The target is a DUF1491 family protein from Pedomonas.

Target sequence: MMLPRLATRVWVSALVRRCNVQGVAATVIRHGYDEAGAVLLLARHRSGECQLFGATQQGIGQQDGGQRAWLALTGREPVSEADAEAIIEKQRRFDPDLWVVELETDTPQDFLDEVVLSQ

Starting nanobody, numbered sequentially along the chain: QVQLVESGGGPVEAGGSLRLSCAASGRTFSIYLMAWFRQAPGKEREFLSVLSWFTGSTSIADSVKGRFTMSRDPAKITVYLQMNGLKPEDTAVYYCAAQLPGNSGDLYSPDDYDDWGQGTQVTVSS

Predicted complex (target, then binder):
């Protein structure tokens, strides 16, 4: 590895700034472990439905140089806010150092890295 | 749908060790969580441990903490349950289970898991 990975705090701060520059409200609703906490992105659609994405520690396929890959934890379709919150709470019991960042957008793909892994 | 196949069970003397394996196949890109449960004769399935596939984090039930450890091999799409200090009360059928994305159910209830293996028998003699 020629370059160290960014601390999670720095990566989250950069994401929040990028969203705000583009007119998308982004809020850290749970502050996790600064150096290496895992990140959940909660996309809240105008409808009130949500998508939830979890960043993996493995890159987008091992051939792509370790870019952050995302698992769509809510599956193929947006879900109710209550269902997304249940998944967040399930993950928090299990991993208390977790970050949760909320984005108000119908198109969270615009803010994820190059690959969204789902199903 | 993910197919799960457990192996590594069998007879063992009290105080001994076993390592169970659960190999996943099928649509394995859609695994969110993998877990171990067990069922002793006449009892309900008991949660033992769970692993988050996307982070590698694990959680272990208090009743087996210090004796059982869960791990994974991502290349083989396999999870393991290392069982040490086995006791006769550990005699049970051990099951592997998975939750897929979109599952908003709990970690600890068997009813909240999407896919199950057939189980592997562990018998601990005194």
């Amino acid at each position: 590895m020629m370059l160290p990975r960014l601390a999670t705090r720095v990566w989250v701060s950069a994401l929040v700034r990028r969203c705000n520059v583009q007119g998308v409200a982004a809020t850290v609703i749970r502050h996790g472990y600064d150096e290496a906490g895992a990140v959940l992105l909660l996309a809240r659609h105008r409808s009130g439905e949500c998508q939830l994405f979890g960043a993996t520690q493995q890159g987008i396929g091992q051939q792509d140089g370790g870019q952050r890959a995302w698992l769509a934890l809510t599956g193929r379709e947006p879900v109710s806010e209550a269902d997304a919150e249940a998944i967040i709470e399930k993950q928090r019991r299990f991993d208390p150092d977790l970050w949760v960042v909320e984005l108000e957008t119908d198109t969270p793909q615009d803010f994820l890295d190059e690959v969204v892994l789902s199903q | 749908q993910v197919q799960l196949v457990e192996s590594g069970g069998g007879p063992v003397e009290a105080g001994g060790s076993l390592r169970l394996s659960c190999a996943a196949s099928g649509r394995t890109f859609s695994i969110y969580l993998m877990a171990w449960f067990r069922q002793a004769p006449g009892k309900e399935r008991e949660f033992l441990s769970v692993l988050s596939w996307f982070t590698g984090s694990t959680s272990i039930a208090d009743s087996v903490k210090g004796r059982f450890t869960m791990s994974r091999d991502p290349a083989k799409i396999t999870v393991y349950l290392q069982m040490n200090g086995l006791k006769p009360e550990d005699t049970a059928v051990y099951y592997c289970a998975a939750q897929l994305p979109g599952n908003s159910g709990d970690l600890y209830s068997p009813d909240d898991y999407d896919d199950w293996g057939q189980g592997t028998q562990v018998t601990v003699s005194s």

All structures and binding effects here are computed rather than measured, and they may be mistaken.

What happens when the binder's Leu33, in CDR1, changes to Phe?

Result: Computed binding goes down. Leucine only grazes the target's Lys90, Gln91 and Phe94, whereas the ring rests against Lys90 and Phe94. However, binder Ser104 loses contact with target Asp83, and binder Asp106 loses its salt bridge to target Arg93, which may outweigh the gain. The starting design remains the running best.

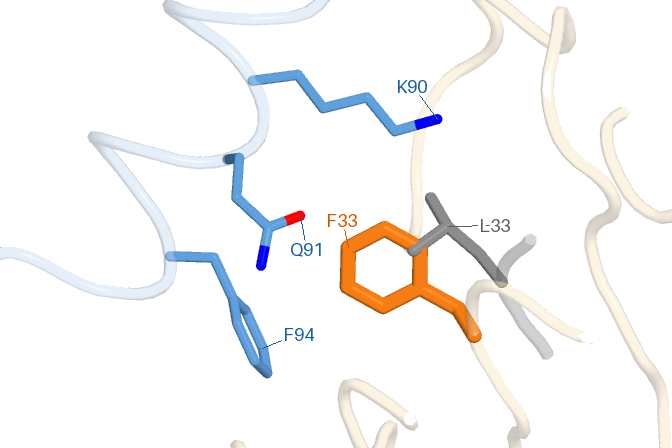
Leu33 to Phe beside Lys90, Gln91 and Phe94, with the old side chain gray, the new one orange and target residues blue. These views use one predicted model apiece and draw its polar contacts as dashes; the text counts only contacts that most of the models share.

How does the binder fare with Thr55 to Glu, in CDR2?

Result: Predicted binding is stronger, and this variant becomes the running best. Threonine scarcely reaches target Ala38, Gln57 and Gln91, while the longer glutamate hydrogen-bonds to Gln91. That bond probably helps, as may new packing of binder Tyr32, Phe54 and Leu107 against target Gln91, Ala55 and Arg93, respectively.

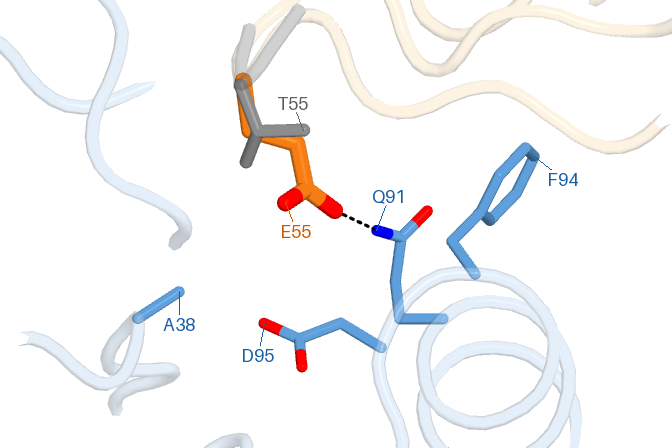
Thr55 to Glu, with target Ala38, Gln91, Phe94 and Asp95.

What about Ser57 to Asn, in the same binder loop?

Result: Predicted binding is weaker, so serine stays. Serine sits against target Phe94, but asparagine only brushes Phe94 and Asp95. The larger amide seems to fit less well beside the ring.

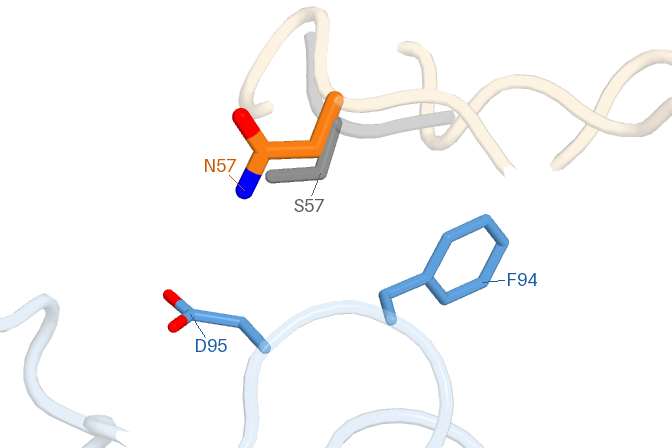
Ser57 to Asn, with target Phe94 and Asp95.

In the binder's CDR3, what does Leu107 to Gln do?

Result: Computed binding drops sharply, and the edit is discarded. Leucine lies against target Lys90, Arg93 and Phe94, whose carbon chains and ring suit a hydrophobic partner. The variant cannot be placed reliably on the target, so loss of that packing is only a possible explanation.

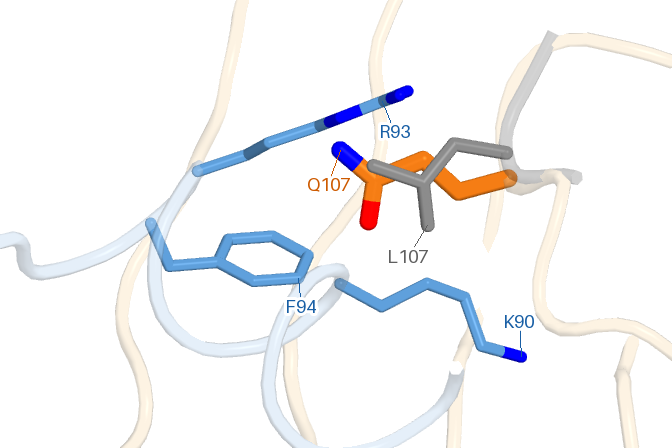
Leu107 to Gln, laid onto the earlier design's pose, with target Lys90, Arg93 and Phe94.

Which way does Pro101 to Lys, also in CDR3, move the prediction?

Result: Predicted binding is much weaker, and proline is retained. Proline contacts target Leu73 and Ser118; lysine meets Leu71, Leu73 and Gly75, while binder Ser30 also loses touch with Ser118. Proline's rigid ring may support a loop shape that flexible lysine cannot hold.

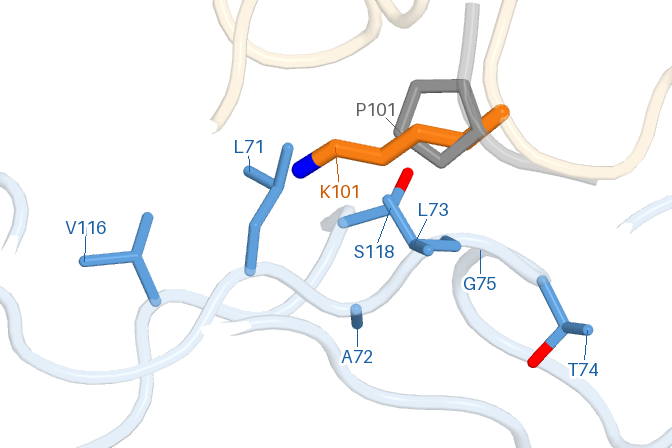
Pro101 to Lys, with target residues including Leu71, Leu73, Gly75 and Ser118.

What follows from Phe29 to Ser, in the binder's CDR1?

Result: Computed binding is about the same, and the running best keeps Phe29. The ring leans on Gln119, the target's last residue, whereas serine just skims target Ser118. Packing at this chain end appears to contribute little.

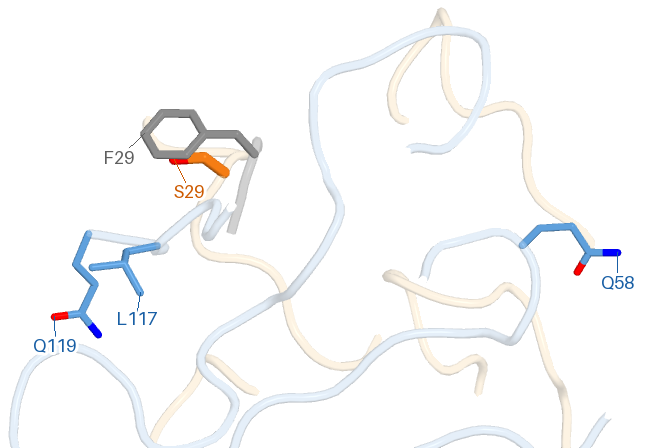
Phe29 to Ser, with target Gln58, Leu117 and Gln119.

And if the binder's CDR3 takes Tyr108 to Asp?

Result: Computed binding goes up. Tyrosine makes only glancing contact with target Arg93, but aspartate forms a salt bridge with it. Pairing these opposite charges is the likely benefit, and Asp108 joins Glu55 in the running best.

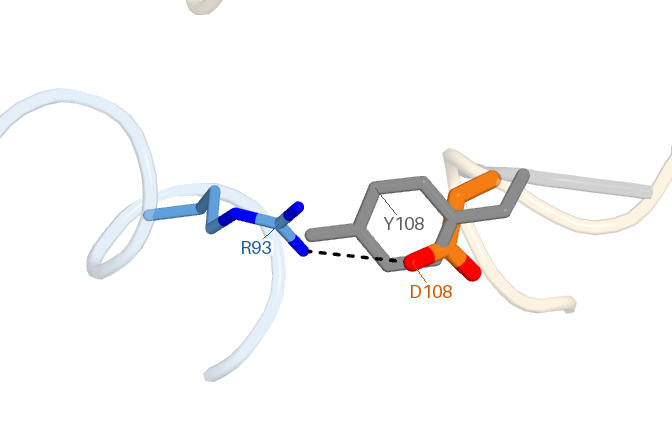
Tyr108 to Asp, with target Arg93.

What does Ser104 to Arg do in that same loop?

Result: Predicted binding is far weaker, so the edit is dropped. Serine touches and hydrogen-bonds to target Asp83; arginine makes a salt bridge there and also reaches Ala86. Elsewhere, binder Tyr32 loses packing against target Ile87 and Gln91, binder Phe54 leaves target Thr56, and binder Glu55 approaches the target's similarly negative Asp95. These changes may cost more than the salt bridge earns.

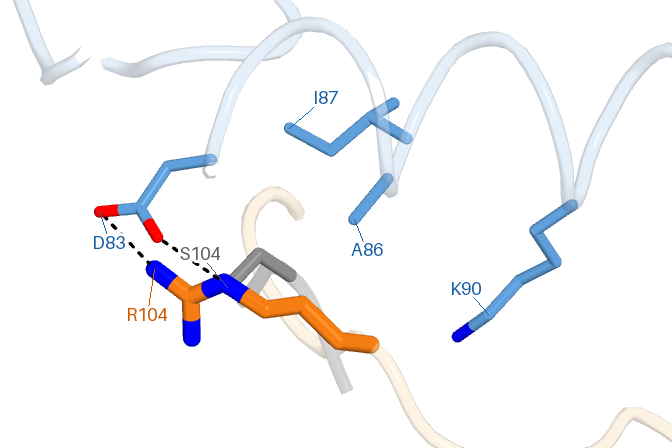
Ser104 to Arg, with target Asp83, Ala86, Ile87 and Lys90.

How about the binder's Ser104 to Trp?

Result: Computed binding falls steeply, and serine stays. Tryptophan covers target Val79, Asp83 and Ile87 and hydrogen-bonds to the Asp83 backbone. Binder Tyr32 trades target Ile87 for Lys90, and binder Glu55 again nears target Asp95. As with arginine, disturbance of the surrounding interface is a plausible cause.

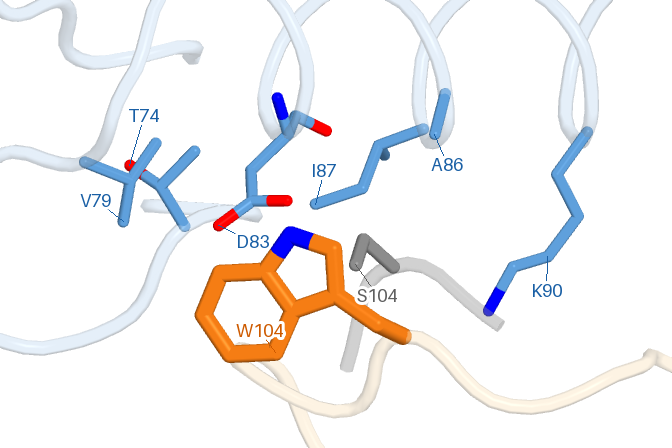
Ser104 to Trp, with target residues including Val79, Asp83 and Ile87.

With Asp108 now in the binder, what does Phe29 to Ser do?

Result: Predicted binding is essentially unchanged, and the edit is not adopted. The contact with target Gln119 disappears and serine finds no lasting partner, again suggesting that the ring is dispensable.

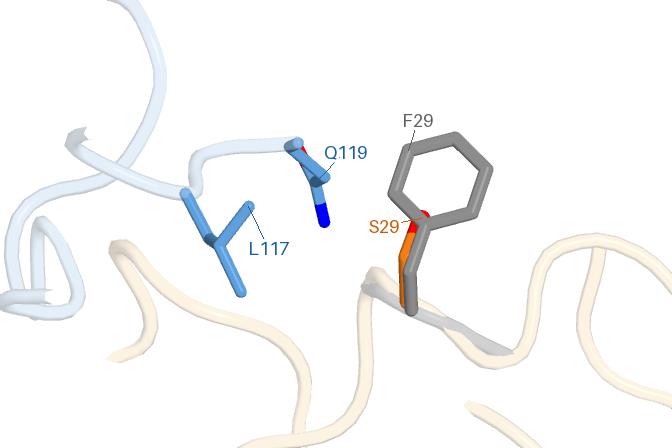
Phe29 to Ser, with target Leu117 and Gln119.

What if the binder edit is Phe29 to Ala?

Result: Computed binding stays roughly level, leaving the running best as it is. Alanine gives up target Gln119 and has no consistent contact of its own. Binder Arg72 gains a hydrogen bond to target Gln57 while binder Glu55 loses its bond to target Gln91, changes that might offset each other.

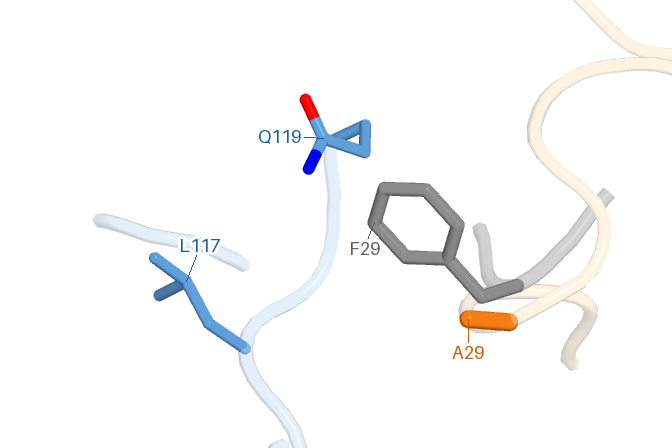
Phe29 to Ala, with target Leu117 and Gln119.

Back in CDR3, how does the binder respond to Ser104 to Phe?

Result: Predicted binding hardly moves, so serine is kept. Phenylalanine lacks serine's hydrogen bond to target Asp83 but lies across Val79, Asp83 and Ile87, which may compensate. Bulk alone therefore cannot explain the arginine and tryptophan results. Unlike those variants, this one preserves binder Tyr32's contact with target Ile87 and does not bring binder Glu55 close to target Asp95.

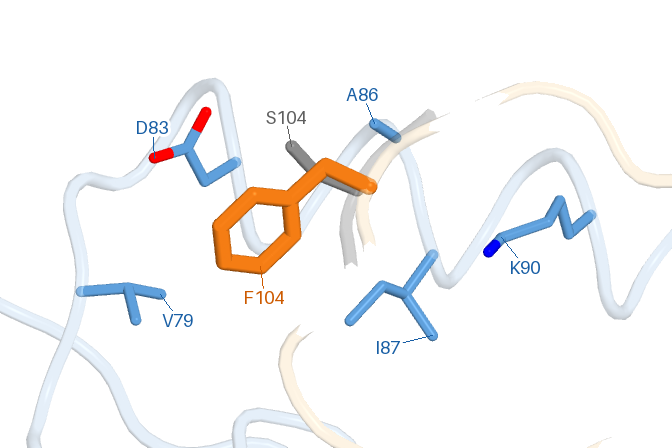
Ser104 to Phe, with target residues including Val79, Asp83 and Ile87.

What comes of Gly102 to Glu, nearby in the binder?

Result: Computed binding goes down a long way, and glycine remains. Its backbone hydrogen-bonds to the backbone of target Leu73, whereas glutamate loses this bond and rests against target Gly75. Having no side chain, glycine probably allows the close approach or backbone angles that the bond requires.

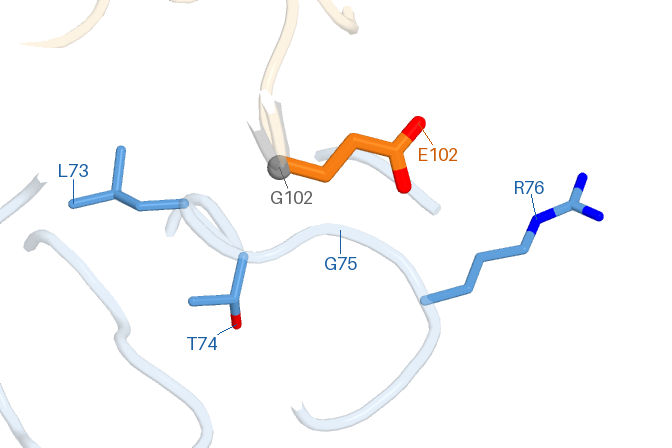
Gly102 to Glu, with target Leu73, Thr74, Gly75 and Arg76.

In the binder's CDR2, what is the effect of Phe54 to Ile?

Result: Predicted binding weakens greatly, and the edit is set aside. The ring spans target Gly54, Ala55, Thr56, Leu71, Leu73 and Gln91. Isoleucine keeps only Gly54 and Leu73, though it adds a backbone hydrogen bond with target Gln57. Binder Tyr32 also loses packing against Gln91, and binder Ser104 its hydrogen bond to target Asp83. The smaller, branched side chain apparently fills this site poorly.

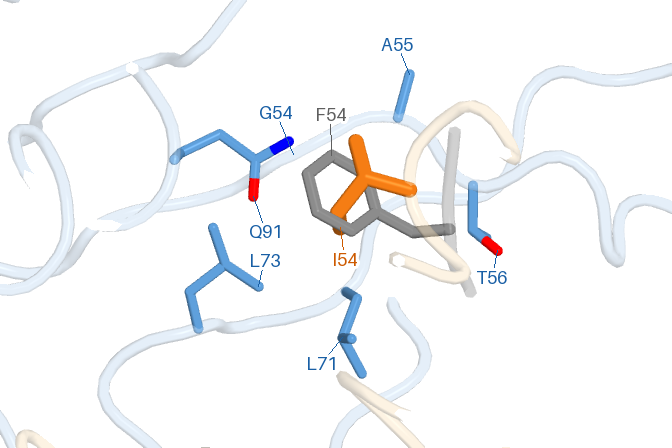
Phe54 to Ile, with the old binder laid onto the new pose, among target residues including Gly54, Leu73 and Gln91.

Where does Asp108 to Asn, in CDR3, leave the binder?

Result: Computed binding is much lower, so aspartate stays. Asparagine is similar in size but neutral, and the salt bridge to target Arg93 vanishes with no stable contact in its place. This points to charge, although other contacts shift too: binder Phe29 and Tyr32 gain target Val116 and Lys90, respectively, binder Phe54 loses target Thr56, and binder Glu55 nears target Asp95.

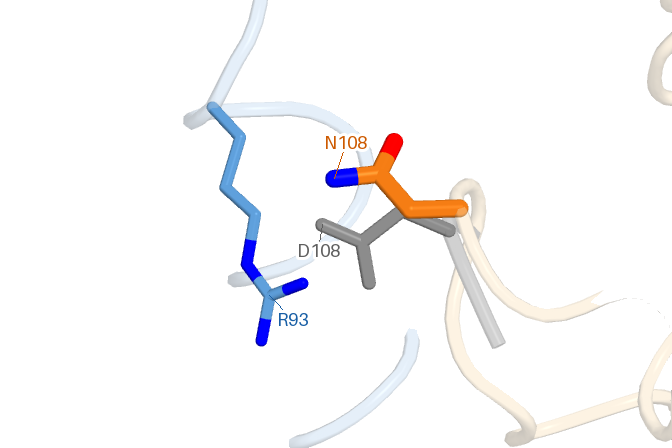
Asp108 to Asn, with target Arg93.

What should we expect from the binder's Phe54 to Leu?

Result: Predicted binding is far weaker, and phenylalanine is retained. Leucine holds target Gly54, Leu71 and Gln91 and makes a backbone hydrogen bond to Thr56, but no longer packs against Ala55, Thr56 or Leu73. Binder Ser104 loses its hydrogen bond to target Asp83, and binder Glu55 approaches target Asp95. Taken with isoleucine, this suggests that the site favors a broad, flat ring over a merely hydrophobic group.

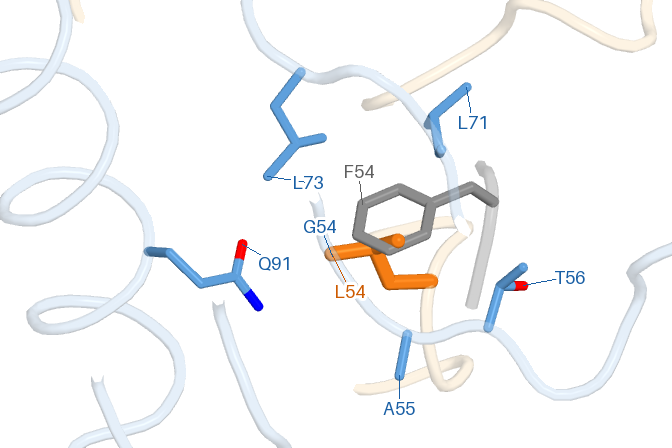
Phe54 to Leu, with target Gly54, Ala55, Thr56, Leu71, Leu73 and Gln91.

How does Leu107 to Asp play out in the binder's CDR3?

Result: Computed binding goes down, and leucine stays. In the running best it lies against target Lys90 and Arg93; aspartate keeps Lys90 but exchanges the Arg93 packing for a salt bridge. Binder Tyr32 also gains contact with Lys90, and binder Arg72 a hydrogen bond to target Gln57. As glutamine also suggests, nonpolar packing seems more valuable here than a polar group.

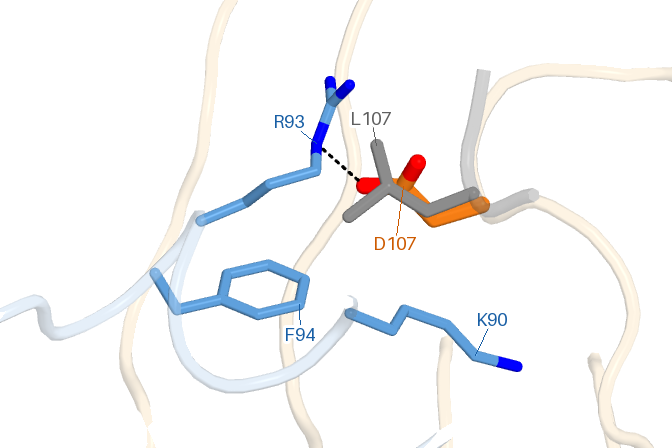
Leu107 to Asp, with target Lys90, Arg93 and Phe94.

The best design overall carries Thr55 to Glu and Tyr108 to Asp, and its predicted binding is far stronger than the starting nanobody's, with a confidently modelled interface.

Final sequence: QVQLVESGGGPVEAGGSLRLSCAASGRTFSIYLMAWFRQAPGKEREFLSVLSWFEGSTSIADSVKGRFTMSRDPAKITVYLQMNGLKPEDTAVYYCAAQLPGNSGDLDSPDDYDDWGQGTQVTVSS

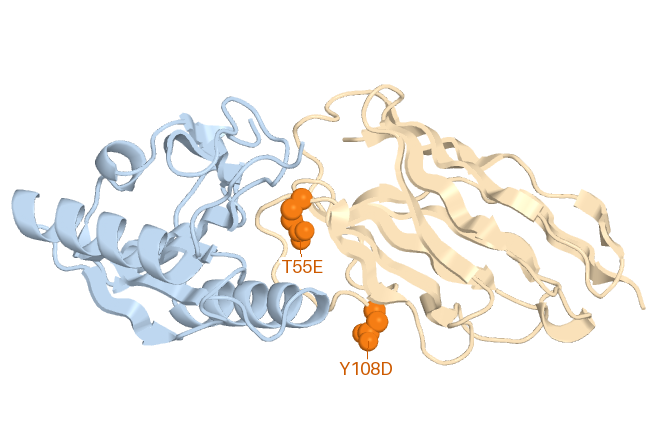
The whole final complex, with the target pale blue, the binder pale orange and the edited side chains, Glu55 and Asp108, as orange spheres.

So what does this target want from a binder? The predictions favor an aromatic ring at binder position 54, against the patch around target Leu71 and Leu73, and hydrophobic leucine at 107, beside target Lys90 and Arg93. In CDR3 they favor Pro101 and Gly102, with the glycine backbone bonded to target Leu73. They also favor glutamate at 55, reaching target Gln91, and a negative charge at 108, facing target Arg93.

Binder position 29 tolerates smaller side chains, and 104 accepts serine or phenylalanine. The predictions argue against Phe at 33, Asn at 57, Ile or Leu at 54, Arg or Trp at 104, and polar replacements at 107. More broadly, they favor adding contacts while preserving the surrounding packing and keeping binder Glu55 clear of target Asp95.